# Interface mutations in a nanobody designed against a Marinomonas SCP2 domain

The target is an SCP2 domain-containing protein from an unclassified Marinomonas, and the binder is a nanobody (VHH).

Target sequence: MSNSKQVFDSMVERFDAEEADDMEAVFQFELDDADDYHIAINEGACTLAEGEHDDATVTLSMDLETLKDIMSGELDGMAAFMQGKIKADGDIMLATKLNQIFPQ

Starting nanobody sequence: EVQLVESGGGVVQPGGSLRLSCVASRIIVSLHMMAWYRQTPGNQRDWLATIFSDGTIFYADSVKGRFTVSRDNAKNTVYLQMNSLRPEDTALYYCRDIDDGYWGQGTLVTVSS

Predicted complex (target, then binder):
């Protein structure tokens, strides 16, 4: 369970505010094998919190290994979605931008 | 229920081209997220390209620059133009309606001398 927090902490540390400058979104992460987190993005800043957000823009379901592979750059987010490694509900186009907003 | 029928597969030499077609029924292809995949024996289906309802297109890195997706809404058909074909492109090619999760039967492409 604590392994997902470390991954999310690393993601936030690498957040690219310029790529997300005009973005207003809430990414809800639902992990099969770890605790859930959400990241709210507004005005070029992001806020990480554990649990469920009331107004997620997109909900992304995956296992922790898939999340790690995406954040390391080994797996493209769109490819992961199309291969069924990520399930997305809501604004699916946001899933295609994970590697841009949270670069390796 | 949705039916997707792929066609246009065949045998072609390396460097050649083929155009695959996917004719859909019971959906309107321009309102759905439509994709192409391929599969070699013993492996999972690999994603190749997706066309969104708004016309935005994404390609897998392995085929970017060689494959092109298009659609003809009047014929309710999605196309995959494959150029500069290589032996490793040999596979069963599938059309998929991502929104509903339906697959076509596949059309075989063989690239060999």
């Amino acid at each position: 369970m604590s392994n997902s927090k470390q991954v999310f902490d690393s993601m936030v540390e690498r957040f690219d505010a310029e790529e997300a400058d005009d973005m207003e979104a809430v990414f809800q992460f639902e992990l099969d094998d770890a605790d859930d987190y959400h990241i709210a993005i507004n005005e070029g800043a992001c806020t990480l919190a554990e649990g469920e957000h009331d107004d997620a823009t997109v909900t992304l379901s995956m296992d922790l290994e898939t999340l790690k592979d995406i954040m390391s750059g080994e797996l493209d987010g769109m490819a992961a979605f199309m291969q069924g490694k990520i399930k997305a509900d809501g604004d699916i186009m946001l899933a295609t931008k994970l590697n841009q907003i949270f670069p390796q | 229920e949705v039916q997707l029928v792929e066609s246009g597969g065949g045998v072609v030499q390396p460097g050649g081209s083929l155009r695959l077609s996917c004719v859909a029924s019971r959906i309107i292809v321009s309102l759905h997220m439509m994709a192409w995949y391929r599969q070699t024996p013993g492996n999972q289906r690999d994603w190749l390209a997706t066309i969104f309802s708004d016309g935005t297109i994404f390609y897998a890195d392995s085929v970017k620059g060689r494959f092109t997706v298009s659609r003809d809404n009047a014929k309710n058909t999605v196309y995959l133009q494959m150029n500069s074909l290589r032996p490793e492109d040999t596979a069963l090619y599938y059309c998929r309606d991502i929104d509903d999760g339906y697959w076509g039967q596949g059309t075989l492409v063989t690239v060999s001398s």

The site is a helical, mostly nonpolar surface formed by target residues M78, A79, F81, M82, Q83, I92, M93 and T96. Numbering runs sequentially along each chain and follows no antibody scheme.

In the starting nanobody, framework residue Y37 lies against target M82 and hydrogen-bonds to its backbone, while framework W47 covers target M78, A79 and M82. The loops add M33 in CDR1, T50, F52 and F58 in CDR2, and I98 in CDR3.

All structures and effects on binding are computed predictions, not measurements. Each trial mutates the best design so far, called the working design, and is compared with it.

## Trial 1: T50E

Binder T50 in CDR2, which rests against target M82, becomes glutamate. The mutation is predicted to destabilize the complex and is dropped. No reliable pose emerges, but a likely cost is placing a charge beside a nonpolar methionine.

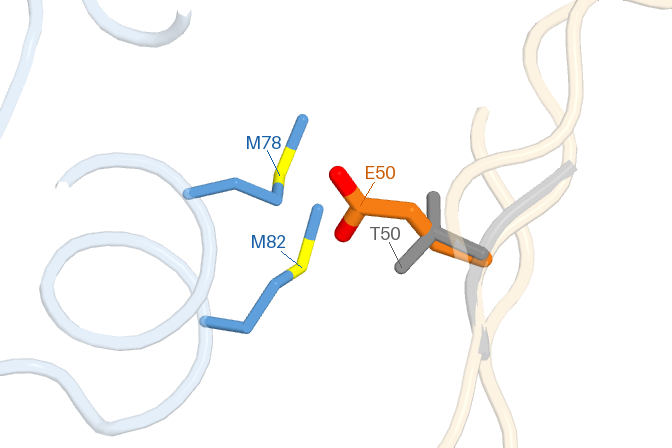
T50E laid onto the earlier pose near target M78 and M82, with the old side chain gray, the new one orange and target residues blue. Throughout, dashed lines are the polar contacts of just the one model drawn; some don't hold up in repeat predictions, and the text doesn't count them.

## Trial 2: I98N

Asparagine replaces binder I98, a CDR3 residue that also touches target M82. A large destabilization is predicted, so isoleucine stays. The variant cannot be placed with confidence; a polar amide is probably a poor substitute for hydrocarbon against the methionine.

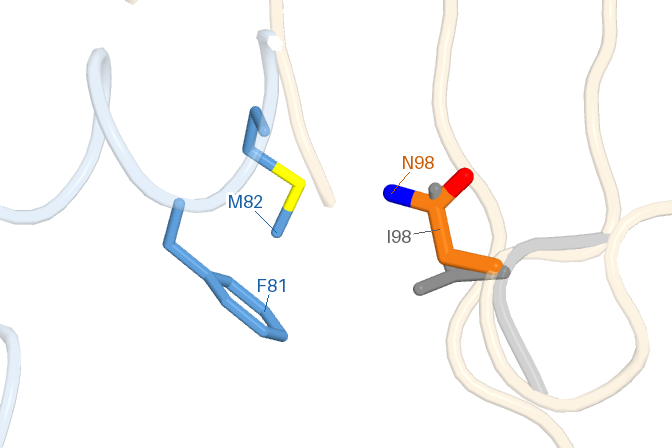
I98N laid onto the earlier pose, with target F81 and M82.

## Trial 3: M33I

In CDR1, binder M33 contacts target F81 and is changed to isoleucine. This is predicted to stabilize the complex, and M33I enters the working design. I33 meets target I92 instead, while binder F58 loses its contact with target M93. The shorter, branched side chain may fit this nonpolar patch with less flexibility to lose on binding.

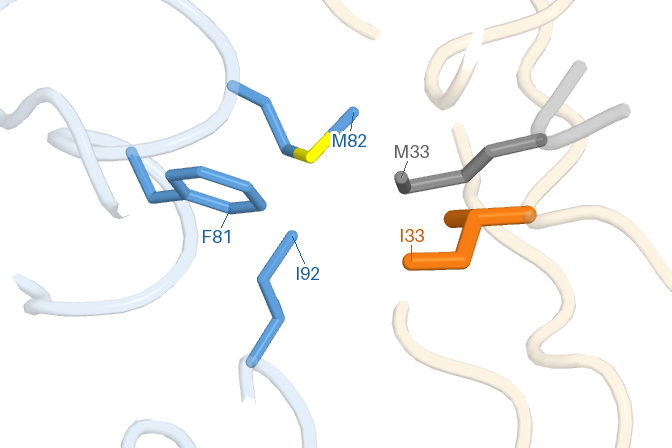
M33I with target F81, M82 and I92.

## Trial 4: A35F, F52L and F58Y

Binder A35 in CDR1, which grazes target M82, becomes phenylalanine. In CDR2, leucine replaces F52, now against target M78, M93 and T96, and tyrosine replaces F58, against target M78. Together they are predicted to destabilize the complex strongly, and none is kept. Without a dependable pose, crowding at 35 cannot be distinguished from disturbed aromatic packing in CDR2.

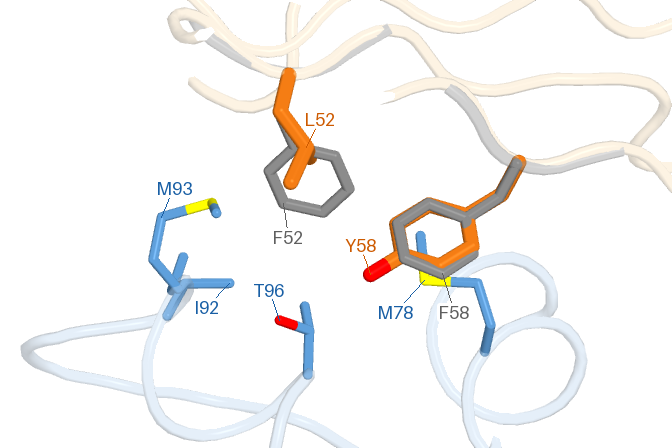
F52L and F58Y laid onto the earlier pose, with target M78, I92, M93 and T96.

## Trial 5: F58V

Binder F58, whose ring lies on target M78, is shortened to valine. The predicted complex is much less stable, and F58 remains. The new contacts are uncertain, but valine probably covers too little of the methionine.

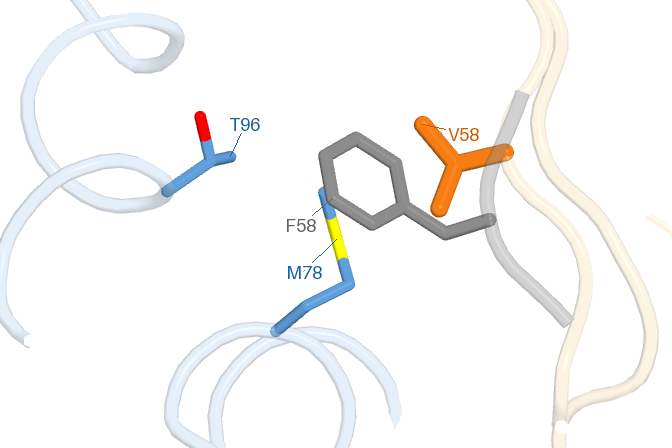
F58V with target M78 and T96.

## Trial 6: D54L

Leucine replaces binder D54, a CDR2 residue that only brushes target M93. The change is predicted to destabilize the complex and is discarded. L54 makes no lasting contact with the target, so it may expose nonpolar surface for no return, or suit the loop less well than aspartate.

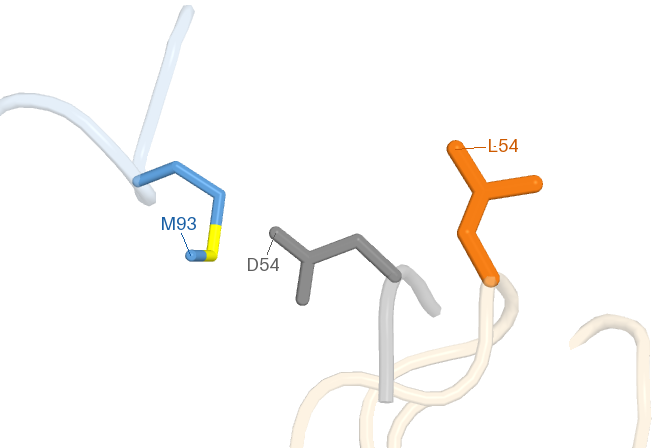
D54L with target M93.

## Trial 7: T50M, F52L and D54Y

Three binder CDR2 residues change together: T50, now touching target M78 and M82; F52, touching M78, M93 and T96; and D54, at the edge of M93. Predicted stability falls sharply, leaving the working design as it was. No trustworthy pose results. Added bulk at 50 and 54 and the lost ring at 52 could each contribute.

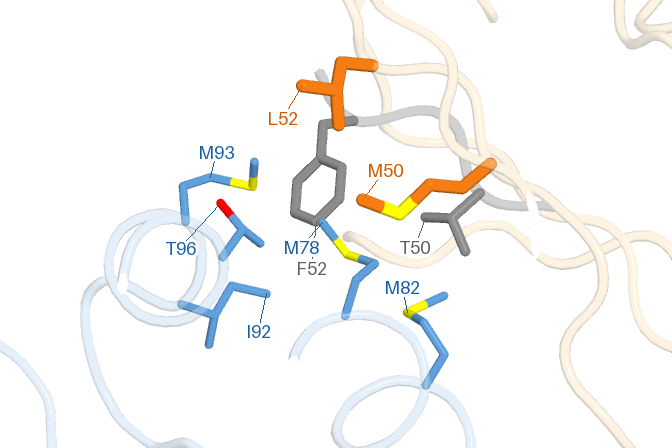
T50M and F52L with target M78, M82, I92, M93 and T96.

## Trial 8: T50P

Binder T50, in contact with target M78 and M82, becomes proline. The mutation is predicted to stabilize the complex and joins M33I in the working design. P50 keeps only the M82 contact, but binder D54 now settles against target M93 and binder I98 reaches target F81. Compact, nonpolar proline may shape the backbone so that other residues sit closer to the target.

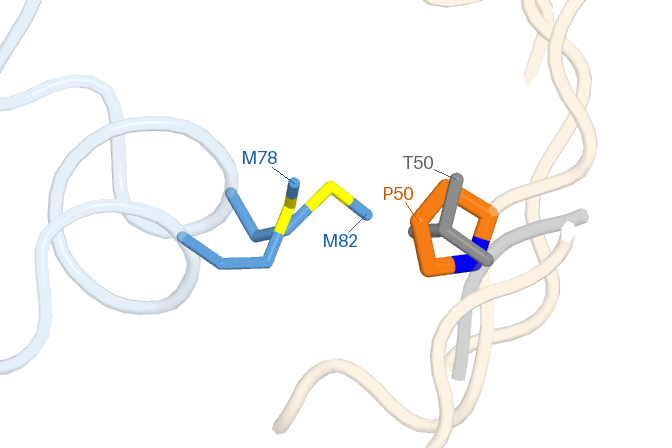
T50P with target M78 and M82.

## Trial 9: D54P, I98F and D99S

Proline replaces binder D54, which touches target M93. In CDR3, phenylalanine replaces I98, against target F81 and M82, and serine replaces D99, which has no steady partner. The combination is predicted to stabilize the complex, and all three are carried forward.

P54 and F98 keep the same partners and S99 gains none, so the contacts do not explain the gain. A broader aromatic surface, a stiffer loop or the removal of two negative charges might help, but no mutation can be credited alone.

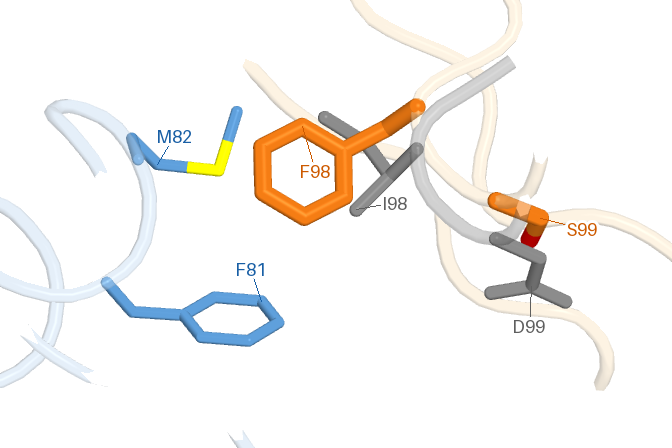
I98F and D99S with target F81 and M82.

## Trial 10: I33Y, A35F and F58V

Aromatic rings replace binder I33, by now against target F81, and A35, just within reach of target M82. Valine replaces binder F58, which touches target M78 and T96. The set is predicted to destabilize the complex greatly and is dropped. Its pose is unresolved. F58V was unfavorable alone in trial 5, and the enlarged CDR1 residues may add crowding.

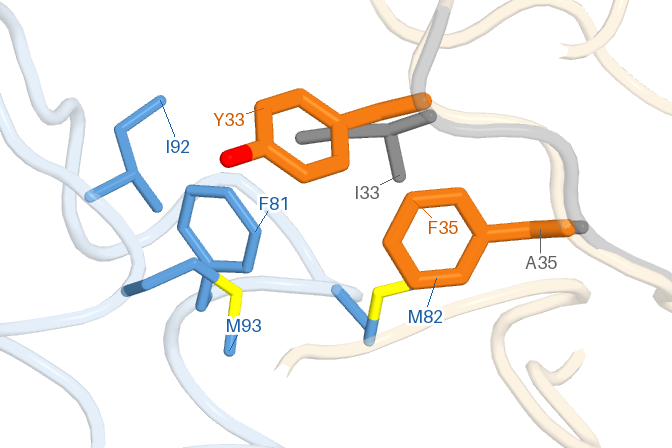
I33Y and A35F laid onto the earlier pose, with target F81, M82, I92 and M93.

## Trial 11: I33W

Binder I33, next to target F81, is mutated to tryptophan. The prediction is a far less stable complex, so I33 is retained. Although no reliable pose is available, the result suggests that this position has room for an aliphatic side chain but not for a rigid double ring.

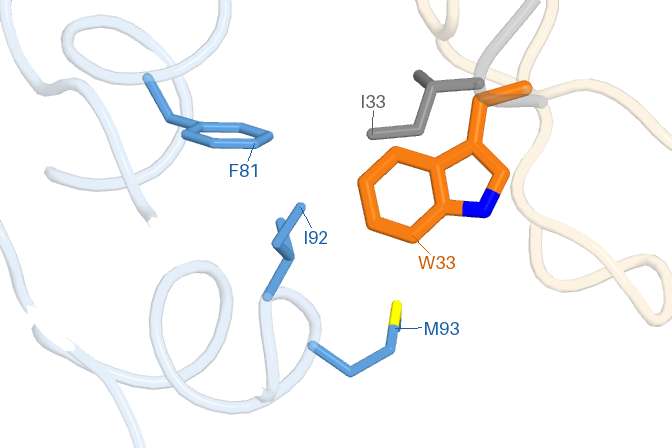
I33W with target F81, I92 and M93.

## Trial 12: F58Y

This mutation adds a hydroxyl to binder F58, which lies against target M78 and T96. It is predicted to destabilize the complex and is not adopted. Y58 keeps both contacts and forms a hydrogen bond to T96, but binder P54 loses target M93. The new bond may not repay the cost of taking the hydroxyl out of water and shifting nearby packing.

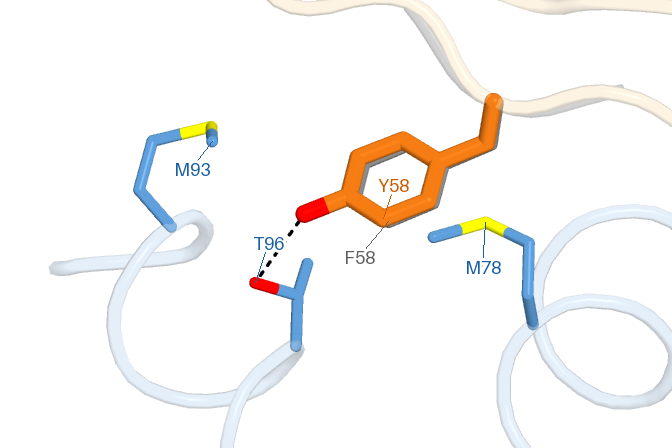
F58Y with target M78, M93 and T96.

## Trial 13: F52Y

Binder F52, now surrounded by target M78, F81, I92 and M93, becomes tyrosine. Strong destabilization of the complex is predicted, and phenylalanine stays. The variant has no well-defined pose; plausibly, the hydroxyl finds neither space nor a polar partner among these side chains.

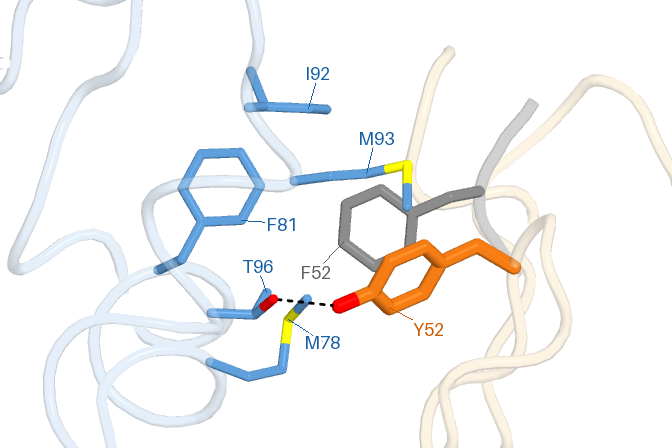
F52Y with target M78, F81, I92, M93 and T96.

## Trial 14: F52L

Leucine takes the place of binder F52 among target M78, F81, I92 and M93. The mutation is predicted to destabilize the complex severely and is rejected. L52 holds on to M93 alone. Nonpolar character therefore seems insufficient here, and the breadth of the ring is probably what spans the patch.

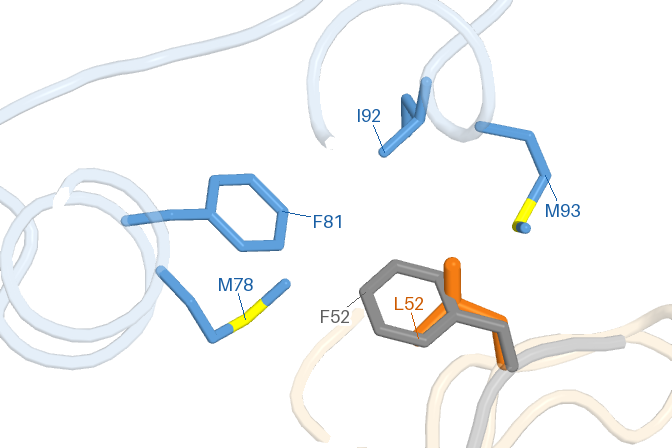
F52L with target M78, F81, I92 and M93.

## Trial 15: I33K, F52Y and F58S

More polar side chains replace binder I33, on target F81; F52, on M78, F81, I92 and M93; and F58, on M78 and T96. The modelled complex is far less stable, and the working design is unchanged. No pose can be assigned reliably. F52Y alone carries a large penalty, and a charge at 33 and a missing ring at 58 may compound it.

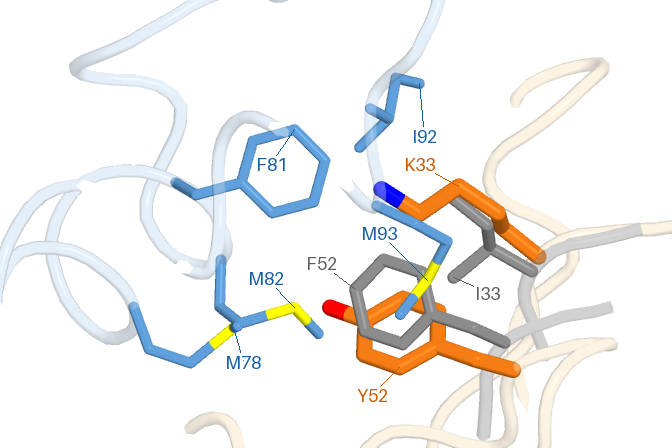
F52Y and I33K laid onto the earlier pose, with target M78, F81, M82, I92 and M93.

## Trial 16: F58V

Valine again replaces binder F58, this time in a working design where the ring touches both target M78 and T96. As in trial 5, it is predicted to destabilize the complex greatly, and it is dropped. V58 reaches only M78. Binder F52 picks up target T96, but binder I33 and P54 lose target F81 and M93, respectively, suggesting that the ring at 58 helps seat the wider interface.

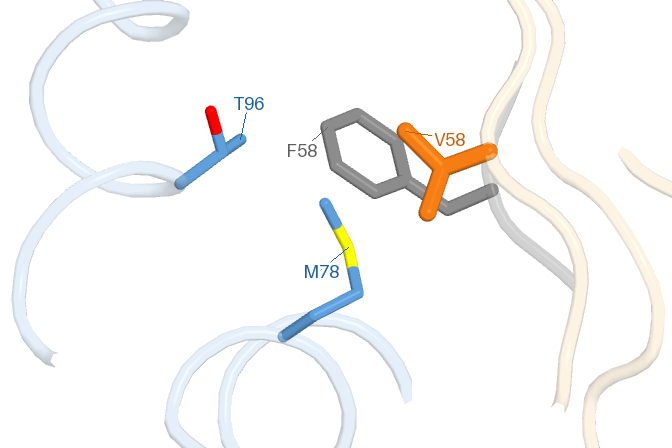
F58V with target M78 and T96.

## Trial 17: P50T, P54D and F98I

Three binder residues revert to their starting identities: P50, against target M82; P54, against M93; and F98, against F81 and M82. A large loss of stability is predicted for the complex, so the reversions are not kept.

T50 touches M78 and M82, D54 has no steady contact, and I98 retains only M82. Binder I33 and F52 also lose target F81. The two prolines and F98, taken as a group, appear to keep F81 covered.

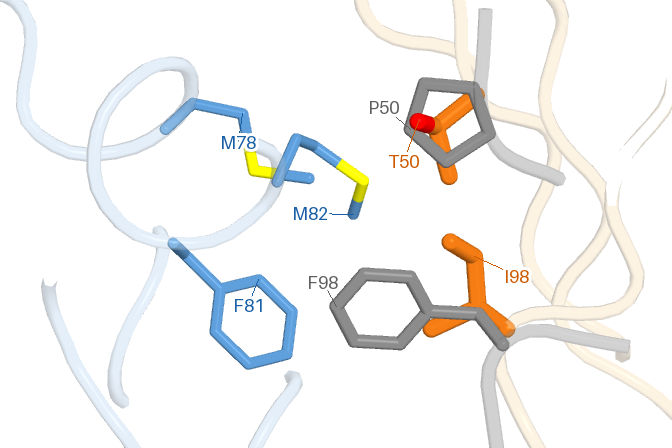
P50T and F98I with target M78, F81 and M82.

## Trial 18: A35Y

Binder A35, in marginal contact with target M82, is enlarged to tyrosine. This is predicted to destabilize the complex strongly, and alanine remains. The pose is uncertain, but binder Y37, W47, P50 and F98 already surround M82, probably leaving no room for another ring.

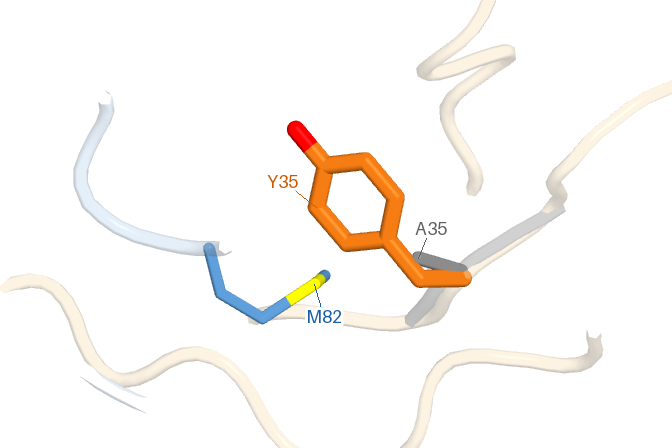
A35Y laid onto the earlier pose, with target M82.

## Trial 19: T56R, F58A and R96H

In CDR2, arginine replaces binder T56, on target M93, and alanine replaces F58, on target M78 and T96. In CDR3, histidine replaces binder R96, which skims target M82. The three are predicted to destabilize the complex by a wide margin and are discarded.

R56 keeps M93 and hydrogen-bonds to target T96, A58 touches only M78, and H96 has no persistent contact. Binder F52 gains target T96, while binder I33 loses target F81. The resemblance to trial 16 suggests a cost from the missing ring, although the mutations are not tested separately.

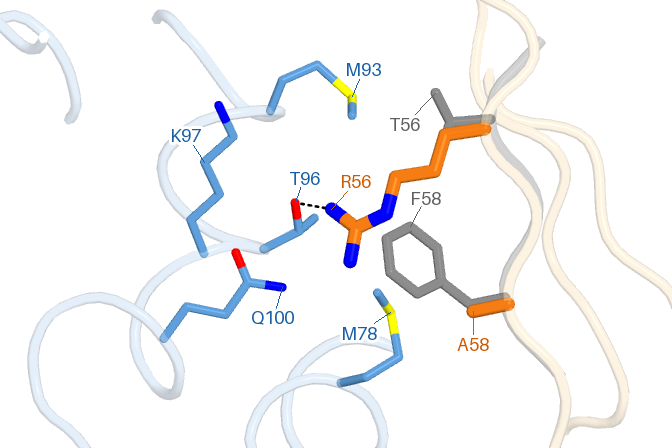
T56R and F58A with target M78, M93, T96, K97 and Q100.

## The final design

The best design is the one from trial 9, carrying M33I, T50P, D54P, I98F and D99S. Its complex is predicted to be far more stable than the starting one, with moderate confidence in the modelled interface.

Final nanobody sequence: EVQLVESGGGVVQPGGSLRLSCVASRIIVSLHIMAWYRQTPGNQRDWLAPIFSPGTIFYADSVKGRFTVSRDNAKNTVYLQMNSLRPEDTALYYCRDFSDGYWGQGTLVTVSS

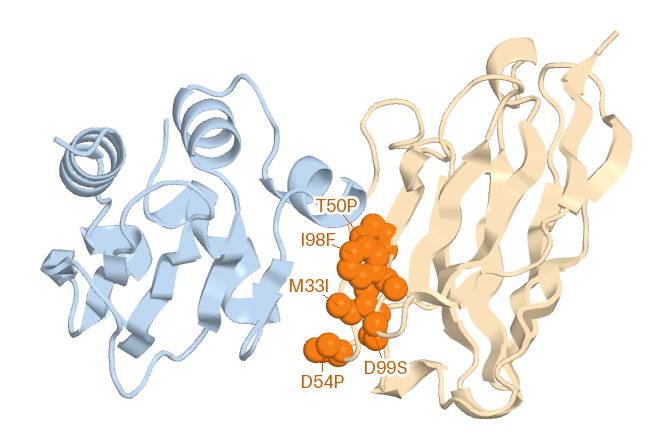
The final complex, with the target pale blue, the binder pale orange and side chains that differ from the start as orange spheres.

## What this target wants from a binder

The predictions favor a closely fitted nonpolar surface over target M78, F81, M82 and M93. Binder F52 and F58 are central, and both do best as phenylalanine: smaller side chains lose contacts, and tyrosine is disfavored even where it adds a hydrogen bond. Framework Y37 and W47 hold the region around target M82 in both the starting and final designs, although neither is tested by mutation.

Around this core, the predictions favor isoleucine at binder position 33, a small residue such as alanine at 35, proline at 50 and a nonpolar side chain at 98. F98 and P54 are supported only in combination with other mutations. P54 and T56 border target M93, but leucine at 54 suggests that added hydrophobicity is of little use without contact.

The changes to avoid are large rings at 33 or 35, a negative charge at 50, a polar side chain such as asparagine at 98, and removal or hydroxylation of the rings at 52 and 58.